Engineer: The target is a coiled coil domain-containing protein from unclassified Planctomycetota.

Target sequence: MAQQKEKYQKDAESTLDYLRNKIEDLQAKAEQAGTDTKARYNEIIEGLRKKQGEAQEKLNDLKSKSADAWEDVKSGMDAALENLKNSYSDAVSHFKSFSHEHEDGR

Starting nanobody, numbered sequentially: EVQLQASGGGLVQAGGSLRLSCAASRSLFSFLDVGWYRQAPGKQRELVASITSDGITDYPDSVKGRFAISRDNAENTVYLQMNSLKPEDTAVYYCNTEGPGREQFWGQGTQVTVSS

Predicted starting complex, target first:
Amino acid sequence: MAQQKEKYQKDAESTLDYLRNKIEDLQAKAEQAGTDTKARYNEIIEGLRKKQGEAQEKLNDLKSKSADAWEDVKSGMDAALENLKNSYSDAVSHFKSFSHEHEDGR
Amino acid sequence: EVQLQASGGGLVQAGGSLRLSCAASRSLFSFLDVGWYRQAPGKQRELVASITSDGITDYPDSVKGRFAISRDNAENTVYLQMNSLKPEDTAVYYCNTEGPGREQFWGQGTQVTVSS
Repeated sequence: MAQQKEKYQKDAESTLDYLRNKIEDLQAKAEQAGTDTKARYNEIIEGLRKKQGEAQEKLNDLKSKSADAWEDVKSGMDAALENLKNSYSDAVSHFKSFSHEHEDGR
Repeated sequence: EVQLQASGGGLVQAGGSLRLSCAASRSLFSFLDVGWYRQAPGKQRELVASITSDGITDYPDSVKGRFAISRDNAENTVYLQMNSLKPEDTAVYYCNTEGPGREQFWGQGTQVTVSS
């Protein structure tokens, strides 16, 4: 009944919190970059924050549903989390590329 | 909460190999970073391998080249391959999910004993 929803909801919420922390770590790295690199990093982070917001909306929808209606929104929550994770992984690759480019003293 | 189960320990002679497994009952485990730790009697727990959700690994010098961590996200399982084992590797081995300092979940450990 409500136990399956509450367990998934808790797992999804902690997963979103975990991904938010990873994005905050990227933002901290961006704050240490030079002006041009920081602007590029902030554009990437803004995209991640938008997807984070989409995932938060799905979580809020999940929280508002009864135990017998929550499965209608579960697949959307799964998809939002996967999309955020994939976008985060892609962003990390870009940060490595920019960081390597600027480590040569520029 | 995340329930992690480490298994695969045992008694092995120095120079031998063991493969440990860490299984999780949590949904969405593929999103989490995982670490292997060990604790010998009277010592503090120490990290011996880590793997990120996207597969990046790291090791302390004491085990680098001898231990290899890997993950199978379809099976919700993380592995630790331990080669060229030494008596000083004797410990209880634990797996853990490690977020950026926010979420830490521990499983039961598995005993590894390396005889000389």

Analyst: Structures and binding effects here are all computed predictions, not measurements.

Engineer: The first trial is S27L+D33T+P100T. The binder's S27 hydrogen-bonds to target D11, D33 bonds to target Y18 and K22, and P100 grazes target Y18 and N21. Does this make a better binder?

Analyst: No, a far worse one is predicted, with no reliable pose. Leucine cannot replace serine's hydrogen bond, nor threonine aspartate's charge, so either loss may matter.

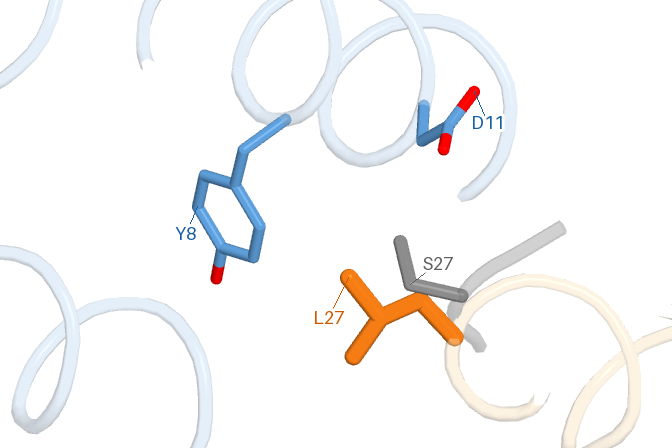
S27L overlaid on the earlier pose near target Y8 and D11, with the old side chain gray, the new orange and target residues blue. Each close-up shows one of several predicted models, with close polar atoms joined by dashes; some don't hold up in repeat predictions, and the text doesn't count them.

Engineer: In F31Y+D33Y+G99M, F31 starts against target T15, L19, L81, E82 and K85, D33 pairs with target K22, and G99 skims target Y18. Does this beat the template, our best design so far?

Analyst: No, it is predicted to be much poorer, and its placement is uncertain. Tyrosines may fit badly at both a partly greasy patch and a salt bridge.

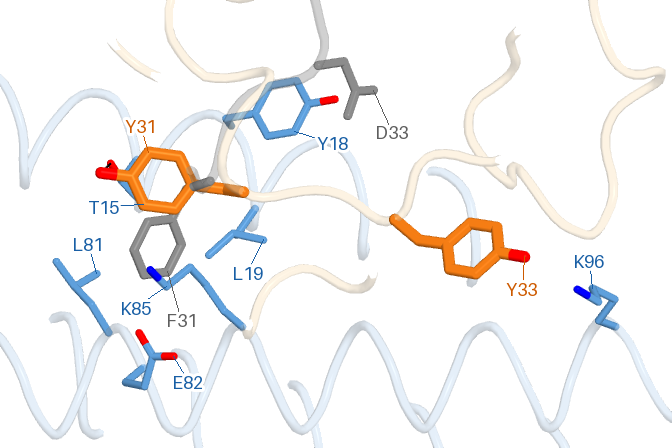
F31Y and D33Y among target Y18, L19, L81 and K85.

Engineer: G99 and P100 only brush target Y18, and E103 has no steady partner. Does G99M+P100S+E103N improve affinity?

Analyst: Predicted affinity is steady, so the template stays. M99 rests on target Y18 and S100 grazes target N21, but added contact brings no net benefit.

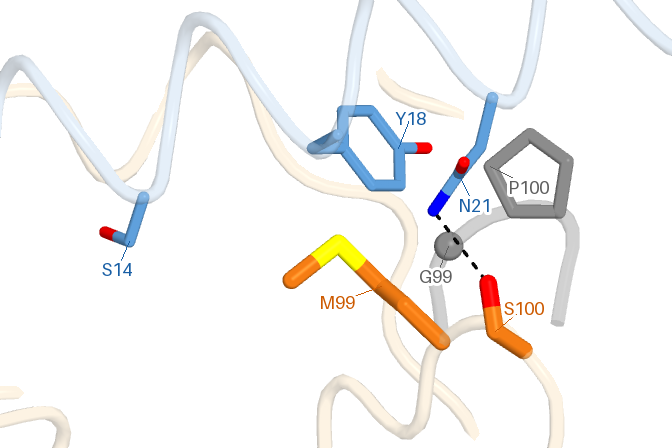
P100S and G99M near target S14, Y18 and N21, with the old binder overlaid on the new pose.

Engineer: L28 lies against target A12, while L32 and D33 both meet target Y18. What does L28I+L32Q+D33T do to binding?

Analyst: Decline, in the prediction, and no pose is trustworthy. Losing a greasy side chain at 32 or the charge at 33 could explain it.

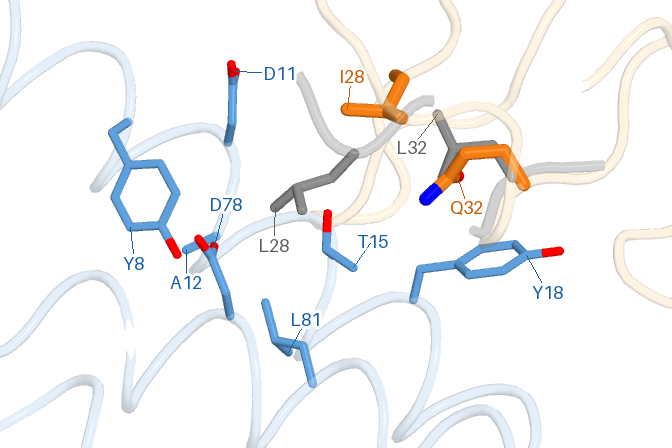
L28I and L32Q overlaid on the earlier pose near target A12 and Y18.

Engineer: D33 holds target Y18 and K22, whereas E103 holds nothing steadily. What affinity change is expected for D33Y+E103D?

Analyst: A large decrease, without a dependable pose. Since E103D is a mild swap at a position with no steady contact, I suspect the missing salt bridge at 33.

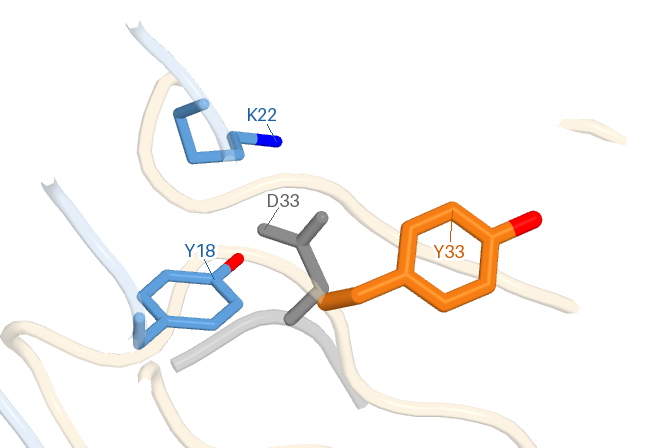
D33Y overlaid on the earlier pose beside target Y18 and K22.

Engineer: D54 grazes target S89, P100 grazes target Y18 and N21, and R102 meets target N21 and pairs with E24. True or false: D54G+P100A+R102Q weakens binding.

Analyst: True, it is predicted to become much weaker. Glutamine gives up the charge pair, but with no settled pose the cause stays open.

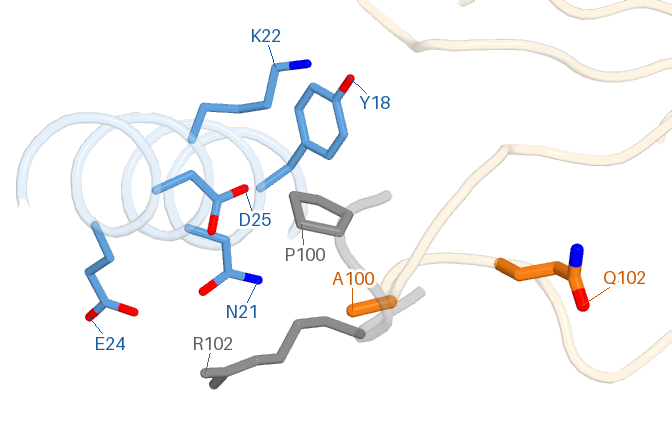
P100A and R102Q overlaid on the earlier pose near target N21 and E24.

Engineer: S53 hardly reaches target K85, and P100 sits loosely by target Y18 and N21. Does S53I+P100S make a better binder?

Analyst: Yes, by prediction, and it becomes the template. I53 nestles against target K22, K85 and Y88, while S100 meets target S14 and D17 and bonds to N21 through its backbone. Isoleucine plausibly suits the lysines' hydrocarbon stems and the tyrosine ring, though the swaps may work together.

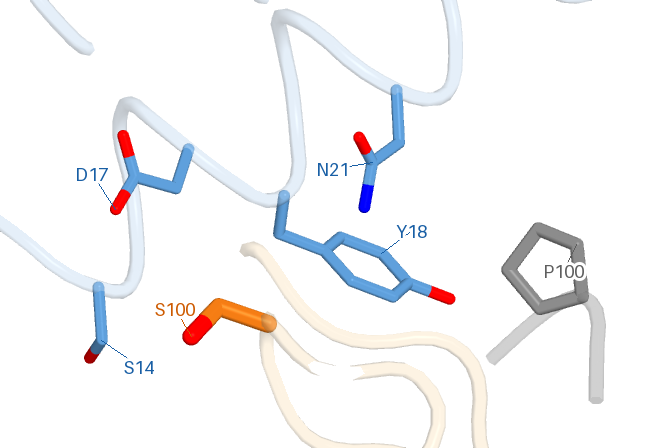
P100S near target S14, D17 and N21, with the old binder overlaid on the new pose.

Engineer: D33 bonds to target Y18 and K22, I53 leans on target K22, K85 and Y88, and G99 skims target Y18. Does D33T+I53L+G99D beat the template?

Analyst: No, it is modelled as far poorer, with no clear pose. Removing aspartate at 33 again coincides with a loss, although leucine's different branching may contribute.

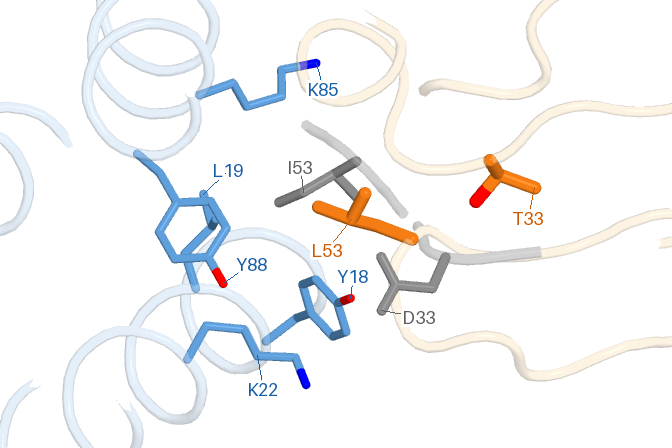
I53L and D33T near target Y18, K22, K85 and Y88.

Engineer: I53 and D54 both touch target Y88, and S100 meets target S14, D17 and N21. Does I53V+D54H+S100W improve affinity?

Analyst: No, predicted affinity drops sharply and the pose is unresolved. Tryptophan may be too bulky where serine sits close to the helix.

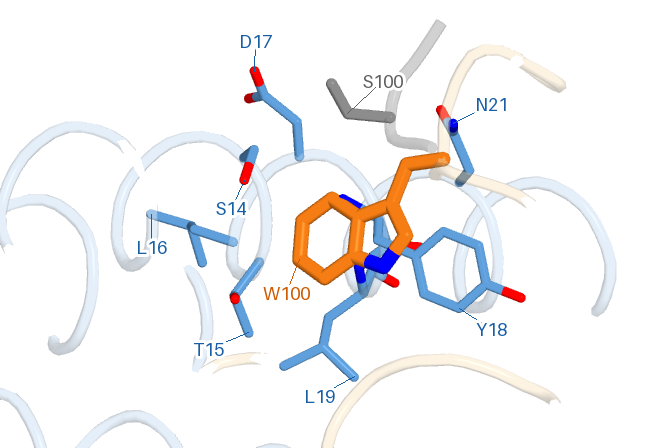
S100W overlaid on the earlier pose near target S14, D17 and N21.

Engineer: L28 contacts target Y8, D11, A12 and L81, L32 contacts target Y18, and T52 has no steady partner. A verdict on L28F+L32F+T52E?

Analyst: Improvement, as predicted, making this the template. Both phenylalanines keep those contacts and add target T15, so the broader rings probably cover the helix more fully. E52 finds no lasting partner, and D54 gains a salt bridge to target K96.

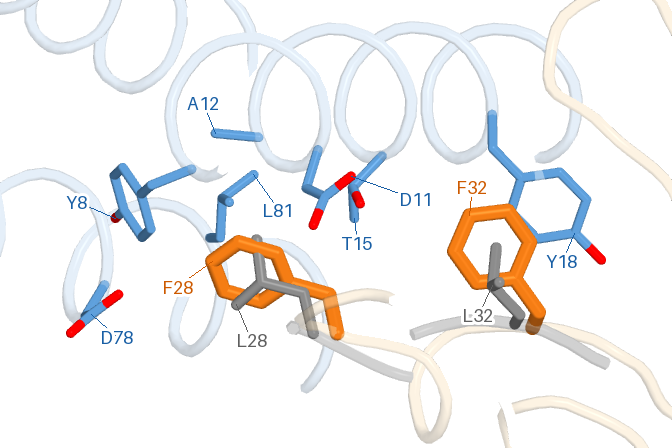
L28F and L32F against target Y8, A12, T15 and Y18.

Engineer: F31 spans target T15, L19, L81, E82 and K85, I53 meets target K85 and Y88, and D54 pairs with target K96. What is expected of F31L+I53A+D54G?

Analyst: A large decrease in affinity. L31 keeps only target L81 and K85, while A53 and G54 scarcely reach the surface. Shrinking all three probably leaves too little packing.

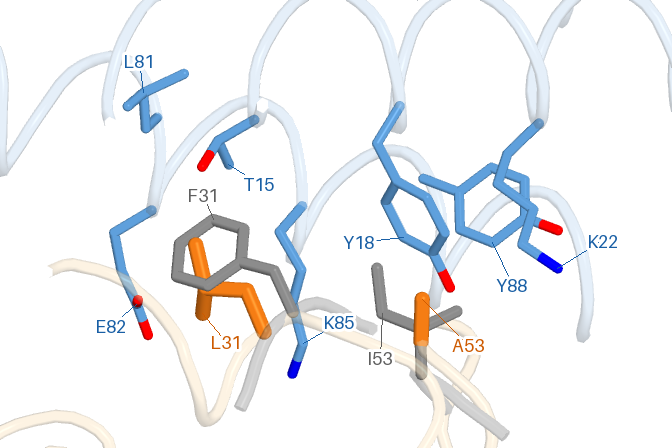
F31L and I53A near target T15, L81, K85 and Y88.

Engineer: R26 bonds to target D11, S14 and T15, F31 fills its patch around target L19, and G99 skims target Y18. True or false: R26V+F31K+G99I weakens binding.

Analyst: True, it is predicted to be weaker. V26 merely touches target D11, and K31 pairs with target E82 but misses L19. That salt bridge and I99's contacts with target Y18 and N21 apparently cannot repay the losses.

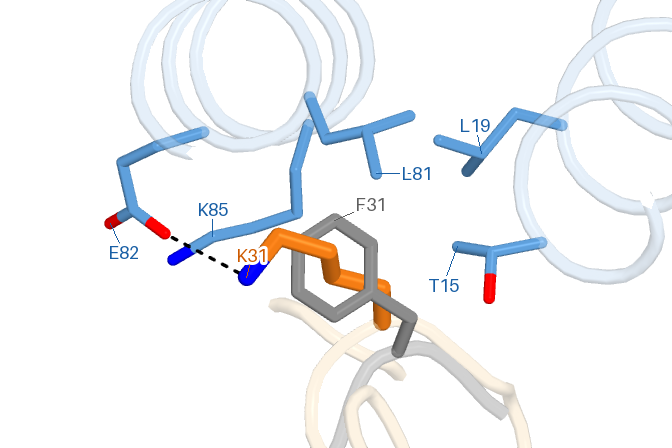
F31K among target T15, L19, L81, E82 and K85.

Engineer: F28 and F31 both cover target T15 and L81, among other residues. Does F28G+F31N make a better binder?

Analyst: No, a far worse one in the model. G28 has no steady contact, and N31 offers just a hydrogen bond to target K85, probably a poor trade for two buried rings.

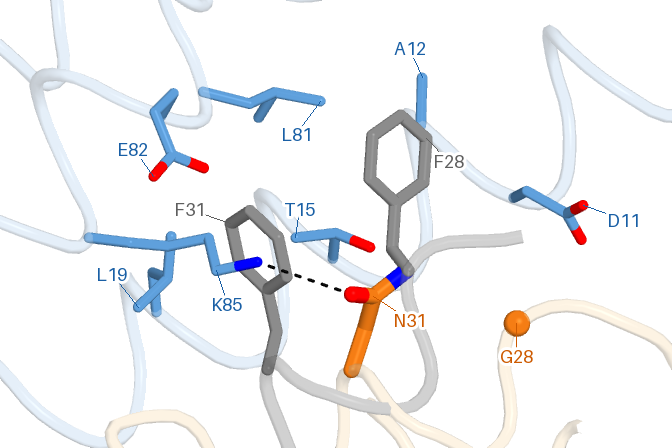
F31N and F28G near target A12, T15, L19 and L81.

Engineer: F32 covers target T15 and Y18, E98 grazes target Y18, and S100 meets target S14, D17 and N21. Does F32T+E98D+S100R beat the template?

Analyst: No, it is predicted to be much poorer. T32 and D98 touch only target Y18, and R100 only target N21. A smaller residue at 32 and a longer one at 100 both seem to loosen the fit.

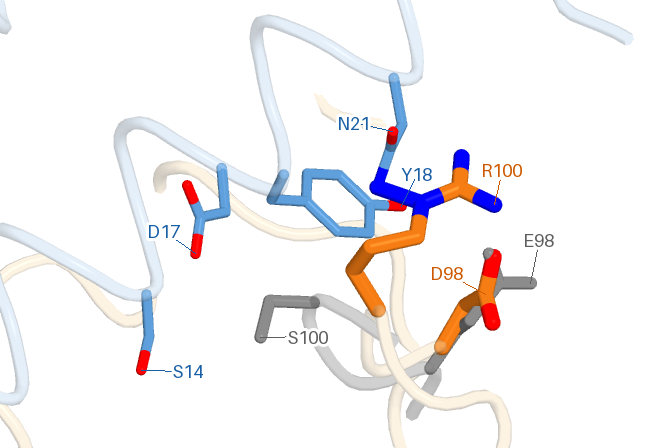
S100R and E98D near target S14, D17, Y18 and N21.

Engineer: F31 reaches target L19, F32 reaches target T15, and S100 lies along target S14 and D17. Does F31Y+F32L+S100K improve affinity?

Analyst: No, computed affinity drops steeply. All those contacts vanish, and K100 finds no steady partner. Even the single hydroxyl added at 31 may disturb the ring's seating.

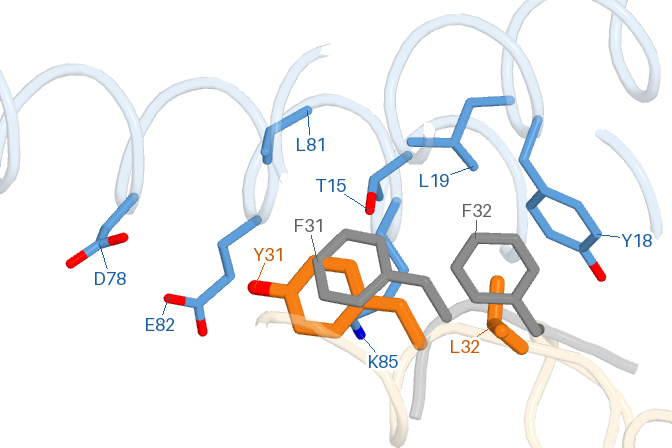
F31Y and F32L near target T15, Y18, L19 and L81.

Engineer: I53 meets target K85 and Y88, D54 pairs with target K96, and R102 now pairs with target D25. A verdict on I53V+D54G+R102Y?

Analyst: Improvement is the prediction, so this becomes the template. Y102 lies across target Y18, N21, K22 and D25, hydrogen-bonding to N21 and D25. V53 adds target K22 and a backbone bond to S89, while G54 makes little contact. Broader packing plausibly outweighs two lost salt bridges. I53V and D54G each appeared in losing trials, so their companions evidently matter.

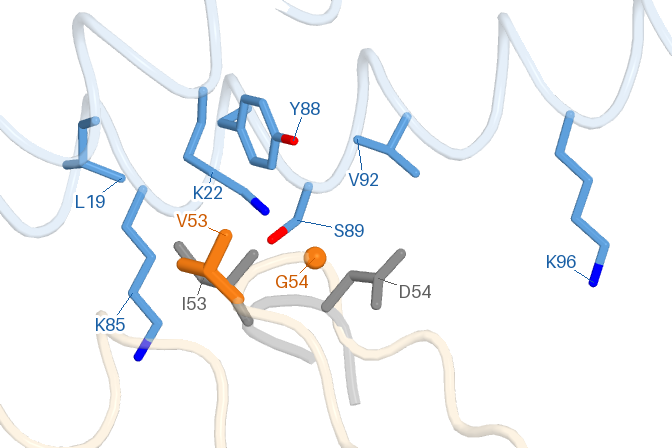
I53V and D54G near target K22, K85, Y88 and S89.

Engineer: F31 touches target L19 and L81, F32 covers target T15 and Y18, and D33 pairs with target K22. What is expected of F31D+F32Y+D33N?

Analyst: A large decrease in affinity, with no credible pose. The swaps put a negative charge by greasy residues and target E82, and remove one beside target K22, both likely costs.

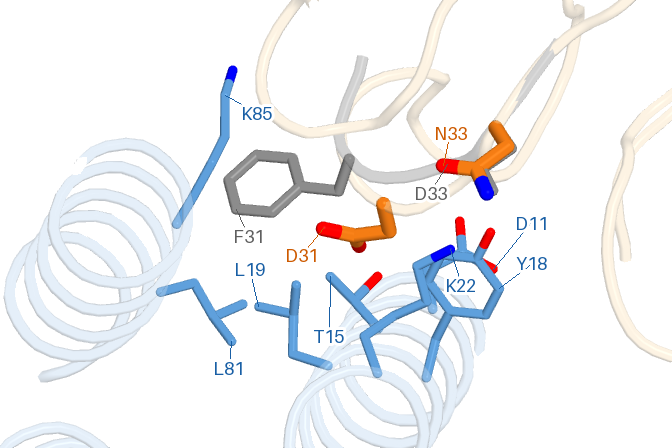
F31D and D33N overlaid on the earlier pose near target L19, K22 and L81.

Engineer: F28 spans target Y8, D11, A12, T15 and L81, F31 reaches target L19, and F32 covers target T15 and Y18. True or false: F28L+F31Y+F32Y weakens binding.

Analyst: True, it is predicted to be far weaker. L28 keeps only target D11 and A12. Y31 bonds to target E82 but loses L19, and Y32 bonds to target T15. New hydrogen bonds seem not to replace hydrophobic packing here.

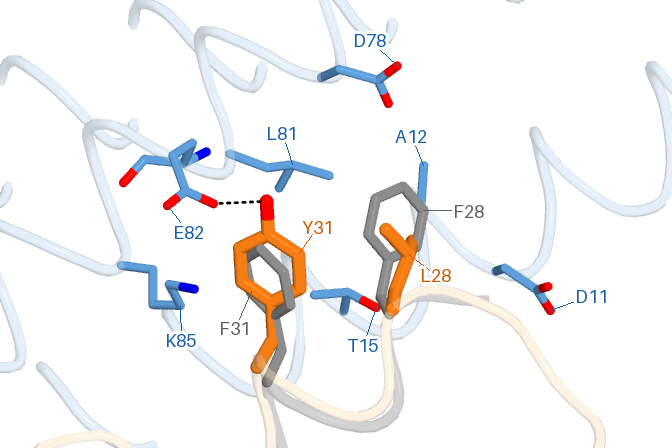
F31Y and F28L near target A12, T15, L81 and E82.

Engineer: S27 bonds to target D11, F31 fills its patch around target L19, and D33 bonds to target Y18 and K22. Does S27G+F31N+D33N make a better binder?

Analyst: No, the prediction is far worse. G27 retains only a backbone bond to target D11, and N31 meets just target T15 and K85. N33 still bonds to target Y18 but loses the K22 salt bridge. Reduced packing and lost charge probably both count.

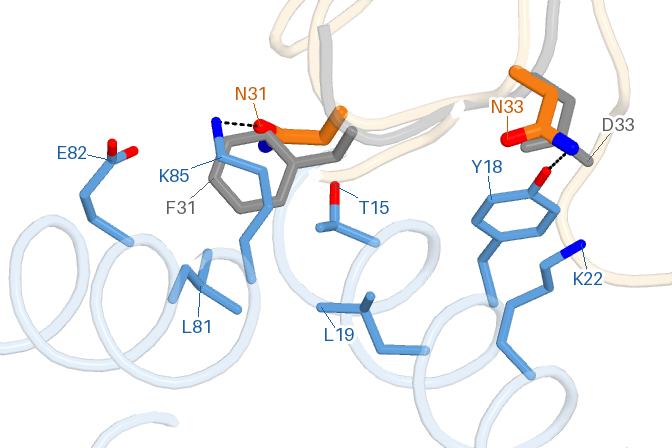
F31N and D33N near target T15, Y18, K22 and K85.

Engineer: Which design is best overall?

Analyst: The one carrying L28F+L32F+T52E+S53V+D54G+P100S+R102Y, predicted to bind far better than the start, with a confidently modelled interface.

Final sequence: EVQLQASGGGLVQAGGSLRLSCAASRSFFSFFDVGWYRQAPGKQRELVASIEVGGITDYPDSVKGRFAISRDNAENTVYLQMNSLKPEDTAVYYCNTEGSGYEQFWGQGTQVTVSS

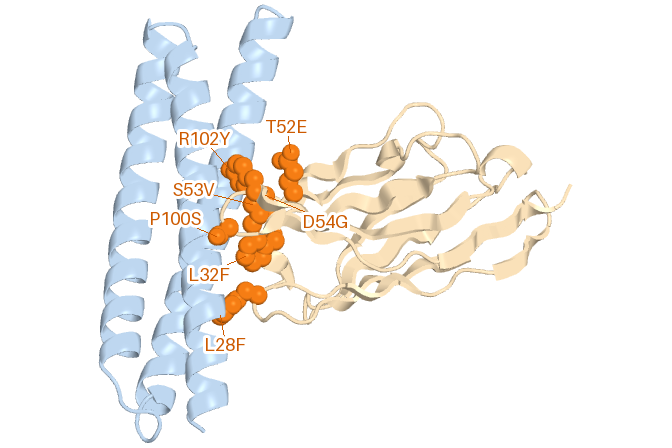
The final complex, with target pale blue, binder pale orange and changed side chains as orange spheres.

Engineer: What does this target want from a binder?

Analyst: The predictions favor phenylalanines at CDR1 positions 28, 31 and 32, covering the target from Y8 to L19, along with L81. Beside them they favor D33, bonding to target Y18 and K22, and S27 against target D11. In CDR2, a branched hydrophobic residue at 53 suits target K85 and Y88. In CDR3, they favor a small serine at 100 and a tyrosine at 102, both meeting target N21.

Avoid replacing F31 or D33, since every trial that does so is predicted to bind worse. Shrinking the rings, adding hydroxyls to them and putting large side chains at 100 also accompany losses. Because swaps come in groups, these preferences for individual positions remain inferences.